Designing a minibinder for a Pseudovibrio methyl-accepting chemotaxis protein

The target is a methyl-accepting chemotaxis protein from Pseudovibrio, or possibly one domain of it: MTDTGKEKCAHTSLRNEVDQLRLSSNHLKNLMYSMSVVMSERMEHTQEYEALLTLFDTVRNQVENVETSANAISEFVEICAPEAPASK

The starting minibinder is: MSLRESVEELARSLETMAELFPEFAEEFERLAETAEKVVEQVEKLASSPSDSAAFREFLREILGENN

A model of the two together, with the target as the first chain:
């Protein structure tokens, strides 16, 4: 009997990784926000400070672009995945 | 921009962040690794004949292949 038991796991594995991506993204955005607050209180307005703020804004936008795709995947997988009968 | 290109762009920026803030490098590297795993799985499923055609078409749209 050859093992063909991999048929159930593709959506579950993707769902798990998307969940981890969303958690890591939120944590990183919170971290960068906290860093920017400390930088604004401790640093004068210099070219280096402004470059760091631009970098943080760039990273946040890139994270949000990836999050948009992750959220779309999460919604679609919930709709199309095999589901247990609703008993409640 | 395709999901693969967006993830690669993010990963380069996170590498820069890890160099500038080594004390937070694990957080930046973890996000980059997780994003790469997601795009790899999407690419595999989008080309898999064992999934529904609707799911494959959706994933190809996410990847930017039908635009």
């Amino acid at each position: 009997m050859t093992d063909t038991g991999k048929e159930k796991c593709a959506h579950t594995s993707l769902r798990n990784e998307v969940d981890q991506l969303r958690l890591s993204s939120n944590h990183l955005k919170n971290l960068m926000y906290s860093m920017s607050v400390v930088m604004s209180e401790r640093m004068e307005h210099t070219q280096e400070y402004e470059a760091l703020l631009t970098l943080f804004d760039t990273v946040r936008n890139q994270v949000e672009n990836v999050e948009t795709s992750a959220n779309a995947i999460s919604e679609f997988v919930e709709i199309c995945a095999p589901e247990a009968p609703a008993s409640k | 921009m395709s999901l693969r290109e967006s993830v690669e762009e993010l990963a380069r920026s996170l590498e820069t962040m890890a160099e500038l803030f080594p004390e937070f490098a694990e957080e930046f590297e973890r996000l980059a690794e997780t994003a790469e795993k997601v795009v790899e799985q999407v690419e595999k499923l989008a080309s898999s004949p064992s999934d529904s055609a609707a799911f494959r078409e959706f994933l190809r749209e996410i990847l930017g292949e039908n635009n």

All structures and binding effects here are computed predictions, and none has been measured.

Step 1. What do the binder swaps L14→K + F21→W + F24→Y + Q41→L do?

Result: The variant is predicted to bind more weakly than the start, which remains the incumbent. In the binder's loop, W21 loses target L52 and Y24 loses target M35, suggesting that phenylalanines fit this hydrophobic patch better. Binder L41 gives up hydrogen bonds to target S13 and the backbone of target L14, while binder K14 finds no steady partner.

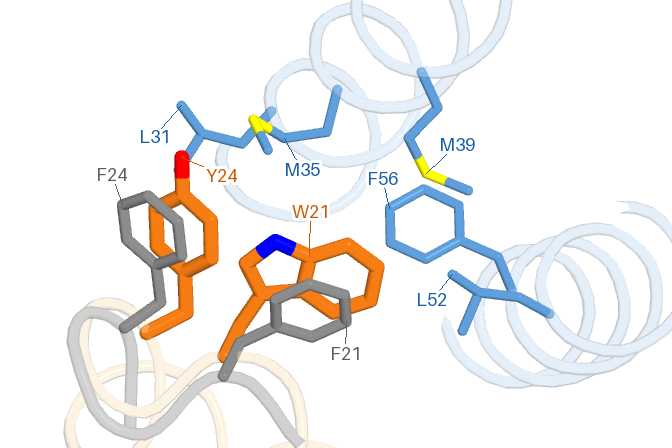
F21→W and F24→Y near target L31, M35, L52 and F56, with old side chains gray, new ones orange and target residues blue. These views use one predicted model apiece and draw its polar contacts as dashes; the text follows the consensus of the predictions, so the two can differ.

Step 2. How does E27→D + A35→M + K37→I + Q41→E fare?

Result: It is predicted to be strongly deleterious, with no reliable binding arrangement. The incumbent's K37 lies against target E17, and its Q41 sits nearby. Removing that positive charge while adding a negative one plausibly suits this acidic spot poorly.

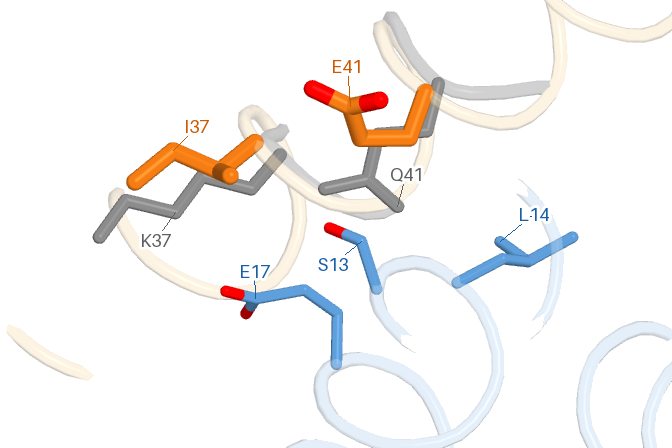
Q41→E and K37→I overlaid on the incumbent's pose, by target S13, L14 and E17.

Step 3. What about L10→E + F28→Y + R30→N + V38→I?

Result: The set is computed to be very unfavorable, and its placement is uncertain. Binder L10 normally rests against target Q62 and V63, and binder F28 against target L28. Burying a charge or hydroxyl there could be costly, and I38 may crowd the valine's place beside target V18 and L21.

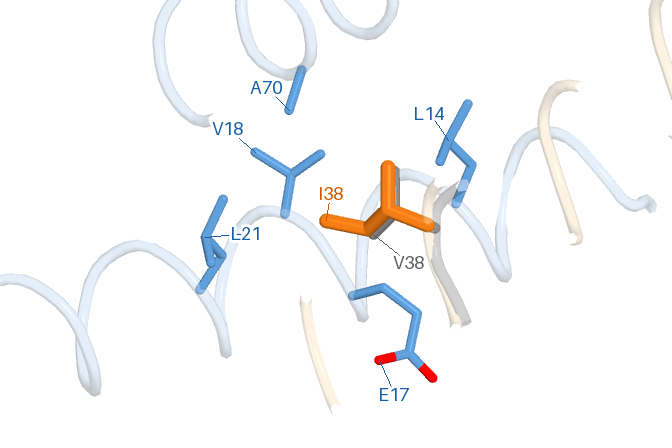
V38→I among target E17, V18 and L21.

Step 4. Does V7→N + L10→V + A35→M + F58→I change the picture?

Result: Predicted binding is much weaker, without a dependable pose. The incumbent's V7 covers target V66, and its F58 covers target A72, I73 and F76. Making position 7 polar while shrinking positions 10 and 58 probably strips away hydrophobic contact.

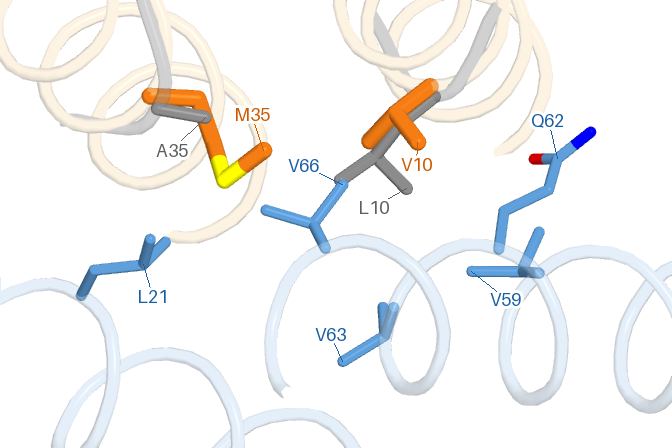
L10→V and A35→M overlaid on the incumbent's pose, near target L21, Q62, V63 and V66.

Step 5. What happens with S6→N + F21→W + A35→N + F58→M?

Result: These swaps are predicted to be highly deleterious, and the complex cannot be modelled with confidence. Both replaced phenylalanines lie against hydrophobic target residues, and their substitutes may fit less snugly. Binder N35 would also put a polar group near target L21.

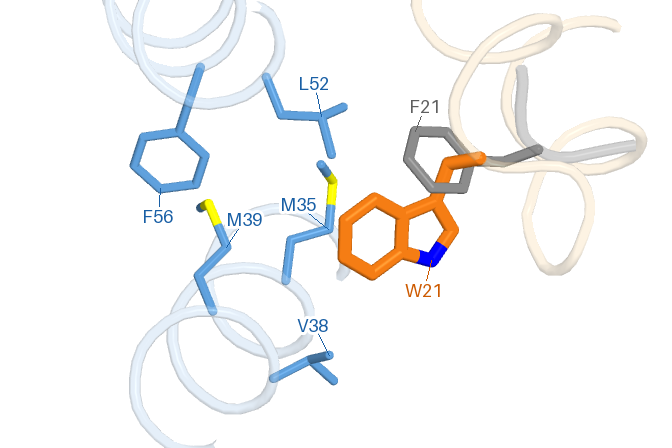
F21→W beside target M35, L52 and F56.

Step 6. Is S6→L + L14→V + F24→H + F28→M a useful set?

Result: It is computed to be very unfavorable, with no clear docking position. Binder F24 ordinarily meets target L31 and M35, a greasy surface that probably suits polar histidine poorly. M28 also removes the ring lying against target L28.

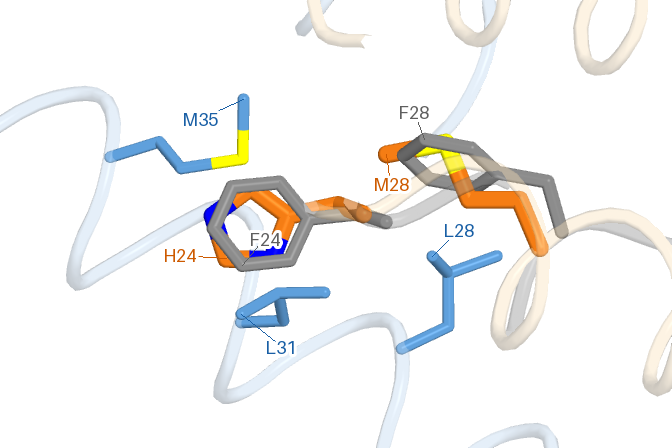
F24→H and F28→M near target L28, L31 and M35.

Step 7. Where does E9→Q + F24→A + F28→I + F58→I lead?

Result: The variant is predicted to bind far more weakly, and its pose is unresolved. Smaller side chains replace binder rings facing target L31, L28 and F76, which likely leaves gaps along the interface.

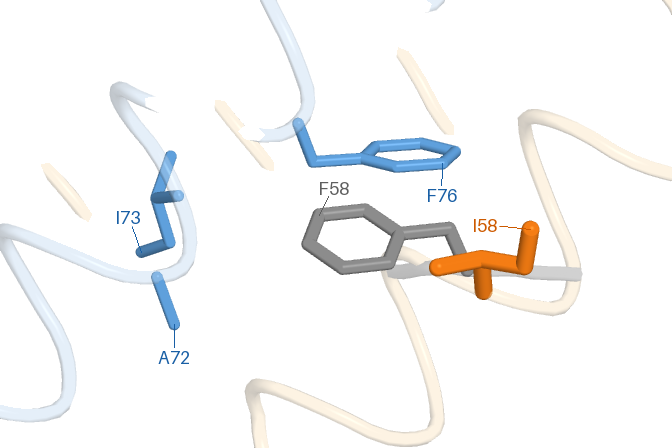
F58→I next to target A72, I73 and F76.

Step 8. What comes of L3→I + S6→Q + M17→L + F55→M?

Result: The combination is predicted to be beneficial and becomes the incumbent. Binder L3 only grazed target S69, whereas I3 settles against S69, A70 and I73. The longer binder Q6 reaches target N65 and hydrogen-bonds to S69. Binder L17 keeps target L55, F56 and V59 but loses M32, while binder M55 trades target H11 for C80. Better anchoring of the first helix may explain the gain, though no swap is tested alone.

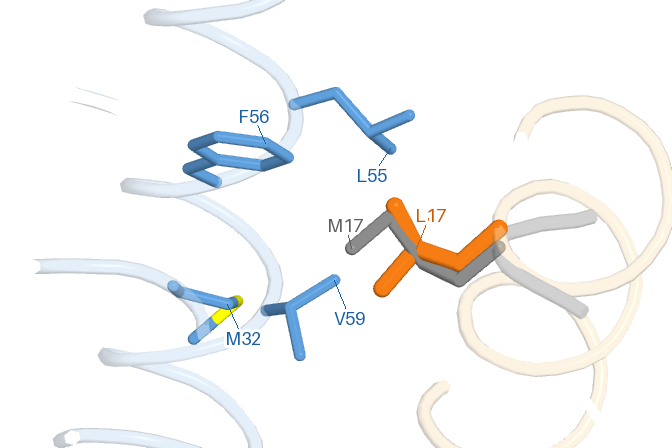
M17→L among target M32, L55, F56 and V59.

Step 9. How does K37→E + V38→M + M55→I compare with the new incumbent?

Result: It is predicted to bind more weakly. Binder E37 puts a negative charge near target E17, where repulsion is likely. Binder M38 reaches target A70 but leaves E17, and binder I55 loses target V77. Binder I3 also slips off target A70 and I73.

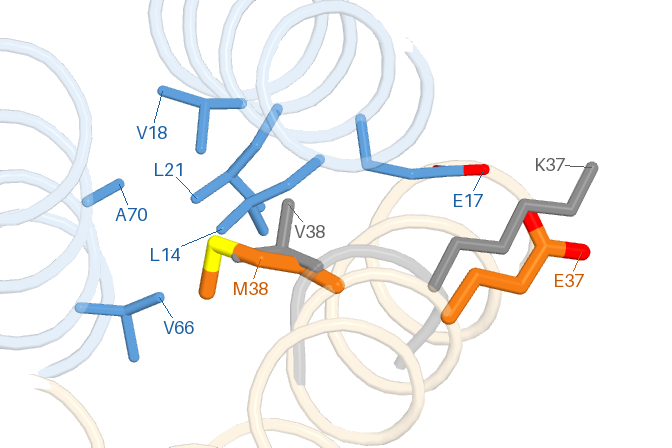
V38→M and K37→E near target E17, V18, L21 and A70.

Step 10. What is the effect of E9→Q + L14→Y + F24→V + F28→M?

Result: The computed effect is strongly unfavorable. Binder V24 and M28 keep their predecessors' partners and add target M32 and V59, respectively, so local contacts explain little. However, binder Y14 has no stable partner, and I3 comes away from target S69, A70 and I73, perhaps loosening the first helix.

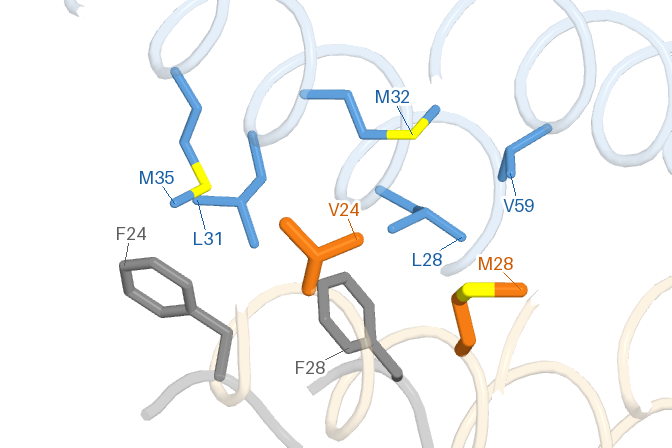
F24→V and F28→M by target L28, L31, M32, M35 and V59, with the old binder overlaid on the new pose.

Step 11. What follows from E36→R + K37→R + D51→A?

Result: This design is predicted to bind more tightly and takes over as the incumbent. Binder K37 simply lay against target E17, while R37 forms a salt bridge with it. Positions 36 and 51 make no steady target contact before or after, but losing their acids makes the binder less negative, which may suit this acidic target. The salt bridge cannot be given sole credit.

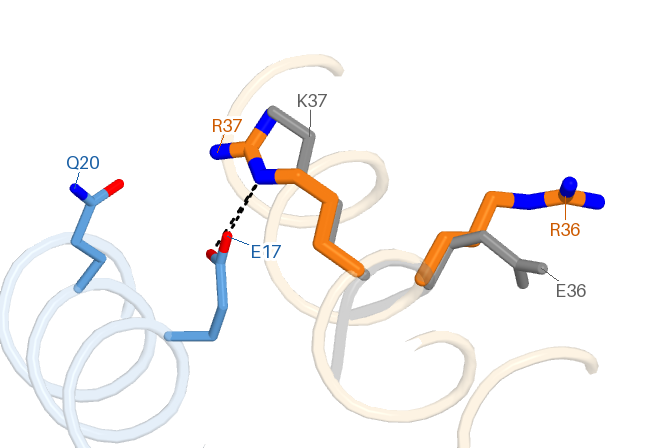
K37→R and E36→R near target E17 and Q20.

Step 12. How does the incumbent respond to Q6→S + L10→Q + A35→W + R37→Y?

Result: The swaps are predicted to be strongly deleterious, and the binder shifts position. Binder Q10 now hydrogen-bonds to target S24 and S25, far from the leucine's partners Q62, V63 and V66. Bulky W35 lodges against target L28, M32, V59 and V63, possibly forcing the move. The salt bridge to target E17 and the hydrogen bond to target S69 both disappear.

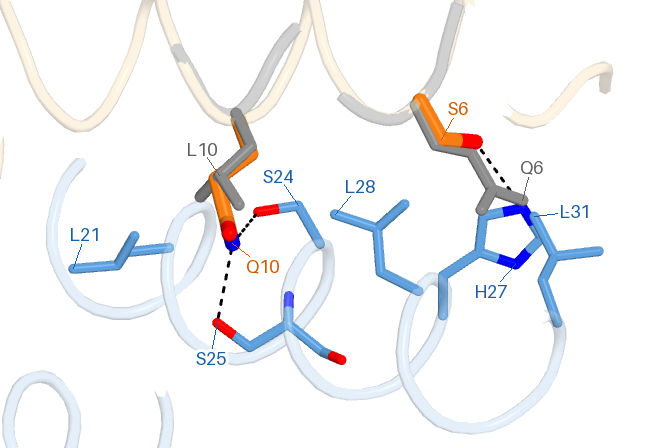
L10→Q and Q6→S by target L21, S24, S25, H27 and L28, with the old binder overlaid on the new pose.

Step 13. What does Q6→S + L17→V + F24→L + L31→A do?

Result: Weaker binding is predicted. Every new side chain is smaller and appears to reach less of the target. Binder V17 loses target F56 and V59, binder L24 loses target L31, and binder A31 loses target S24 and S25. Binder S6 no longer hydrogen-bonds to target S69.

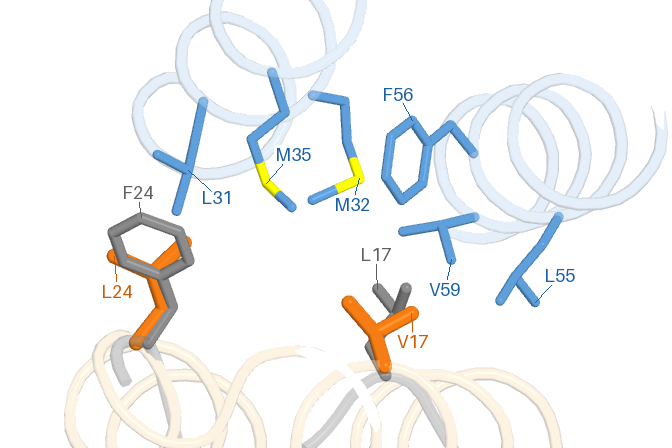
L17→V and F24→L near target L31, M35, L55, F56 and V59.

Step 14. And I3→L + Q6→S + F24→L + R37→K?

Result: This set is computed to be very unfavorable. Binder L3 and S6 merely brush the target, and K37 touches target E17 without the salt bridge. Binder L24 keeps the ring's partners here, so the reversions at 3, 6 and 37 are the more visible suspects.

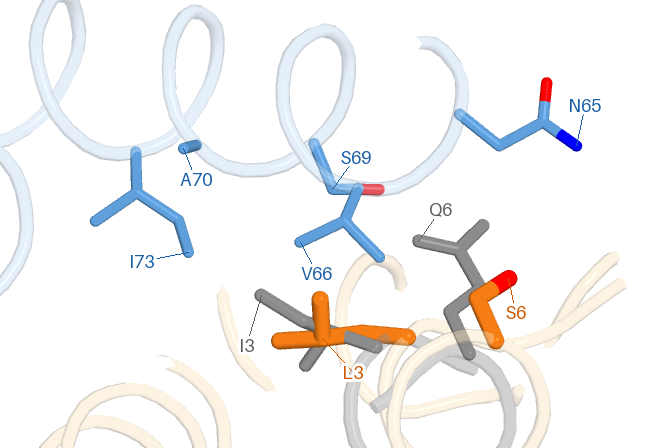
I3→L and Q6→S along target N65, V66, S69, A70 and I73.

Step 15. How does L14→F + E27→K + Q41→R turn out?

Result: The variant is predicted to bind much more weakly. Binder R41 gains a salt bridge to target E17, K27 hydrogen-bonds to target H27, and F14 adds target V59. Meanwhile binder L10 loses target V66 and binder V38 loses target L21. Larger side chains may disturb the neighboring fit, but the contacts do not explain so large a drop.

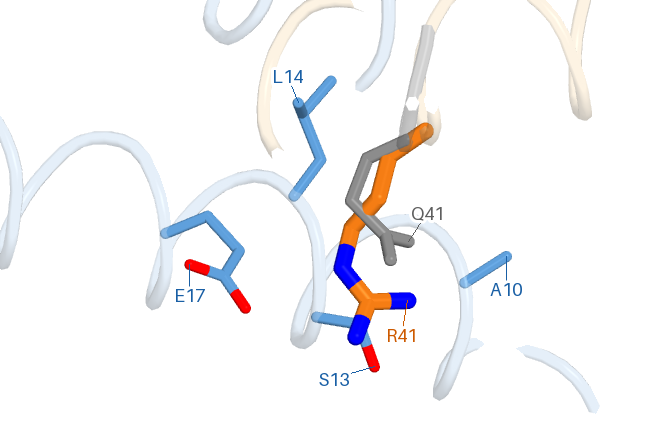
Q41→R beside target S13, L14 and E17.

Step 16. What happens with L17→P + E27→I + V42→I + L59→Y?

Result: The predicted effect is strongly deleterious. Binder P17 keeps target L55 but loses F56 and V59, and proline, lacking a backbone hydrogen-bond donor, may distort the first helix. Firmer contacts from binder I42 to target L14 and I73, and from Y59 to target V77, apparently do not compensate.

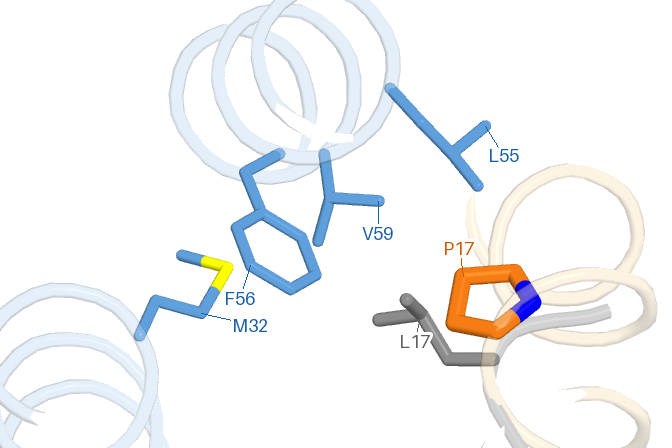
L17→P near target L55, F56 and V59.

The best predicted design is that of step 11, carrying L3→I + S6→Q + M17→L + E36→R + K37→R + D51→A + F55→M: MSIREQVEELARSLETLAELFPEFAEEFERLAETARRVVEQVEKLASSPSASAAMREFLREILGENN

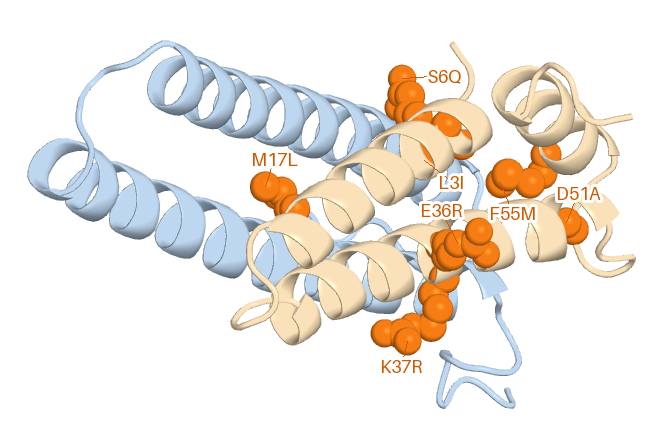
The whole final complex, with the target pale blue, the binder pale orange and side chains that differ from the start as orange spheres.

The predictions favor a broad hydrophobic fit with polar contacts at its edges, although the swaps all come in groups, so each preference is an inference. The binder's first helix does best with I3 against target A70 and I73, V7 and L10 around target V66, and L17 on target L55, F56 and V59. Binder Q6 and S13 add hydrogen bonds to target S69 and Q62.

Phenylalanines are favored at binder positions 21, 24 and 28, covering target L28, L31, M35, L52 and F56. In the second helix, L31, V38 and L45 supply aliphatic packing, Q41 lies against target S13 and L14, and R37 pairs with target E17. In the third, M55, F58 and I62 cover target I73, F76, V77 and C80.

The predictions argue against acids near target E17, polar groups at binder position 10, anything larger than alanine at 35, valine or proline at 17, and replacing L14 or the interface phenylalanines at 21, 24, 28 and 58. They also give little reason to chase a new contact at the expense of the existing fit.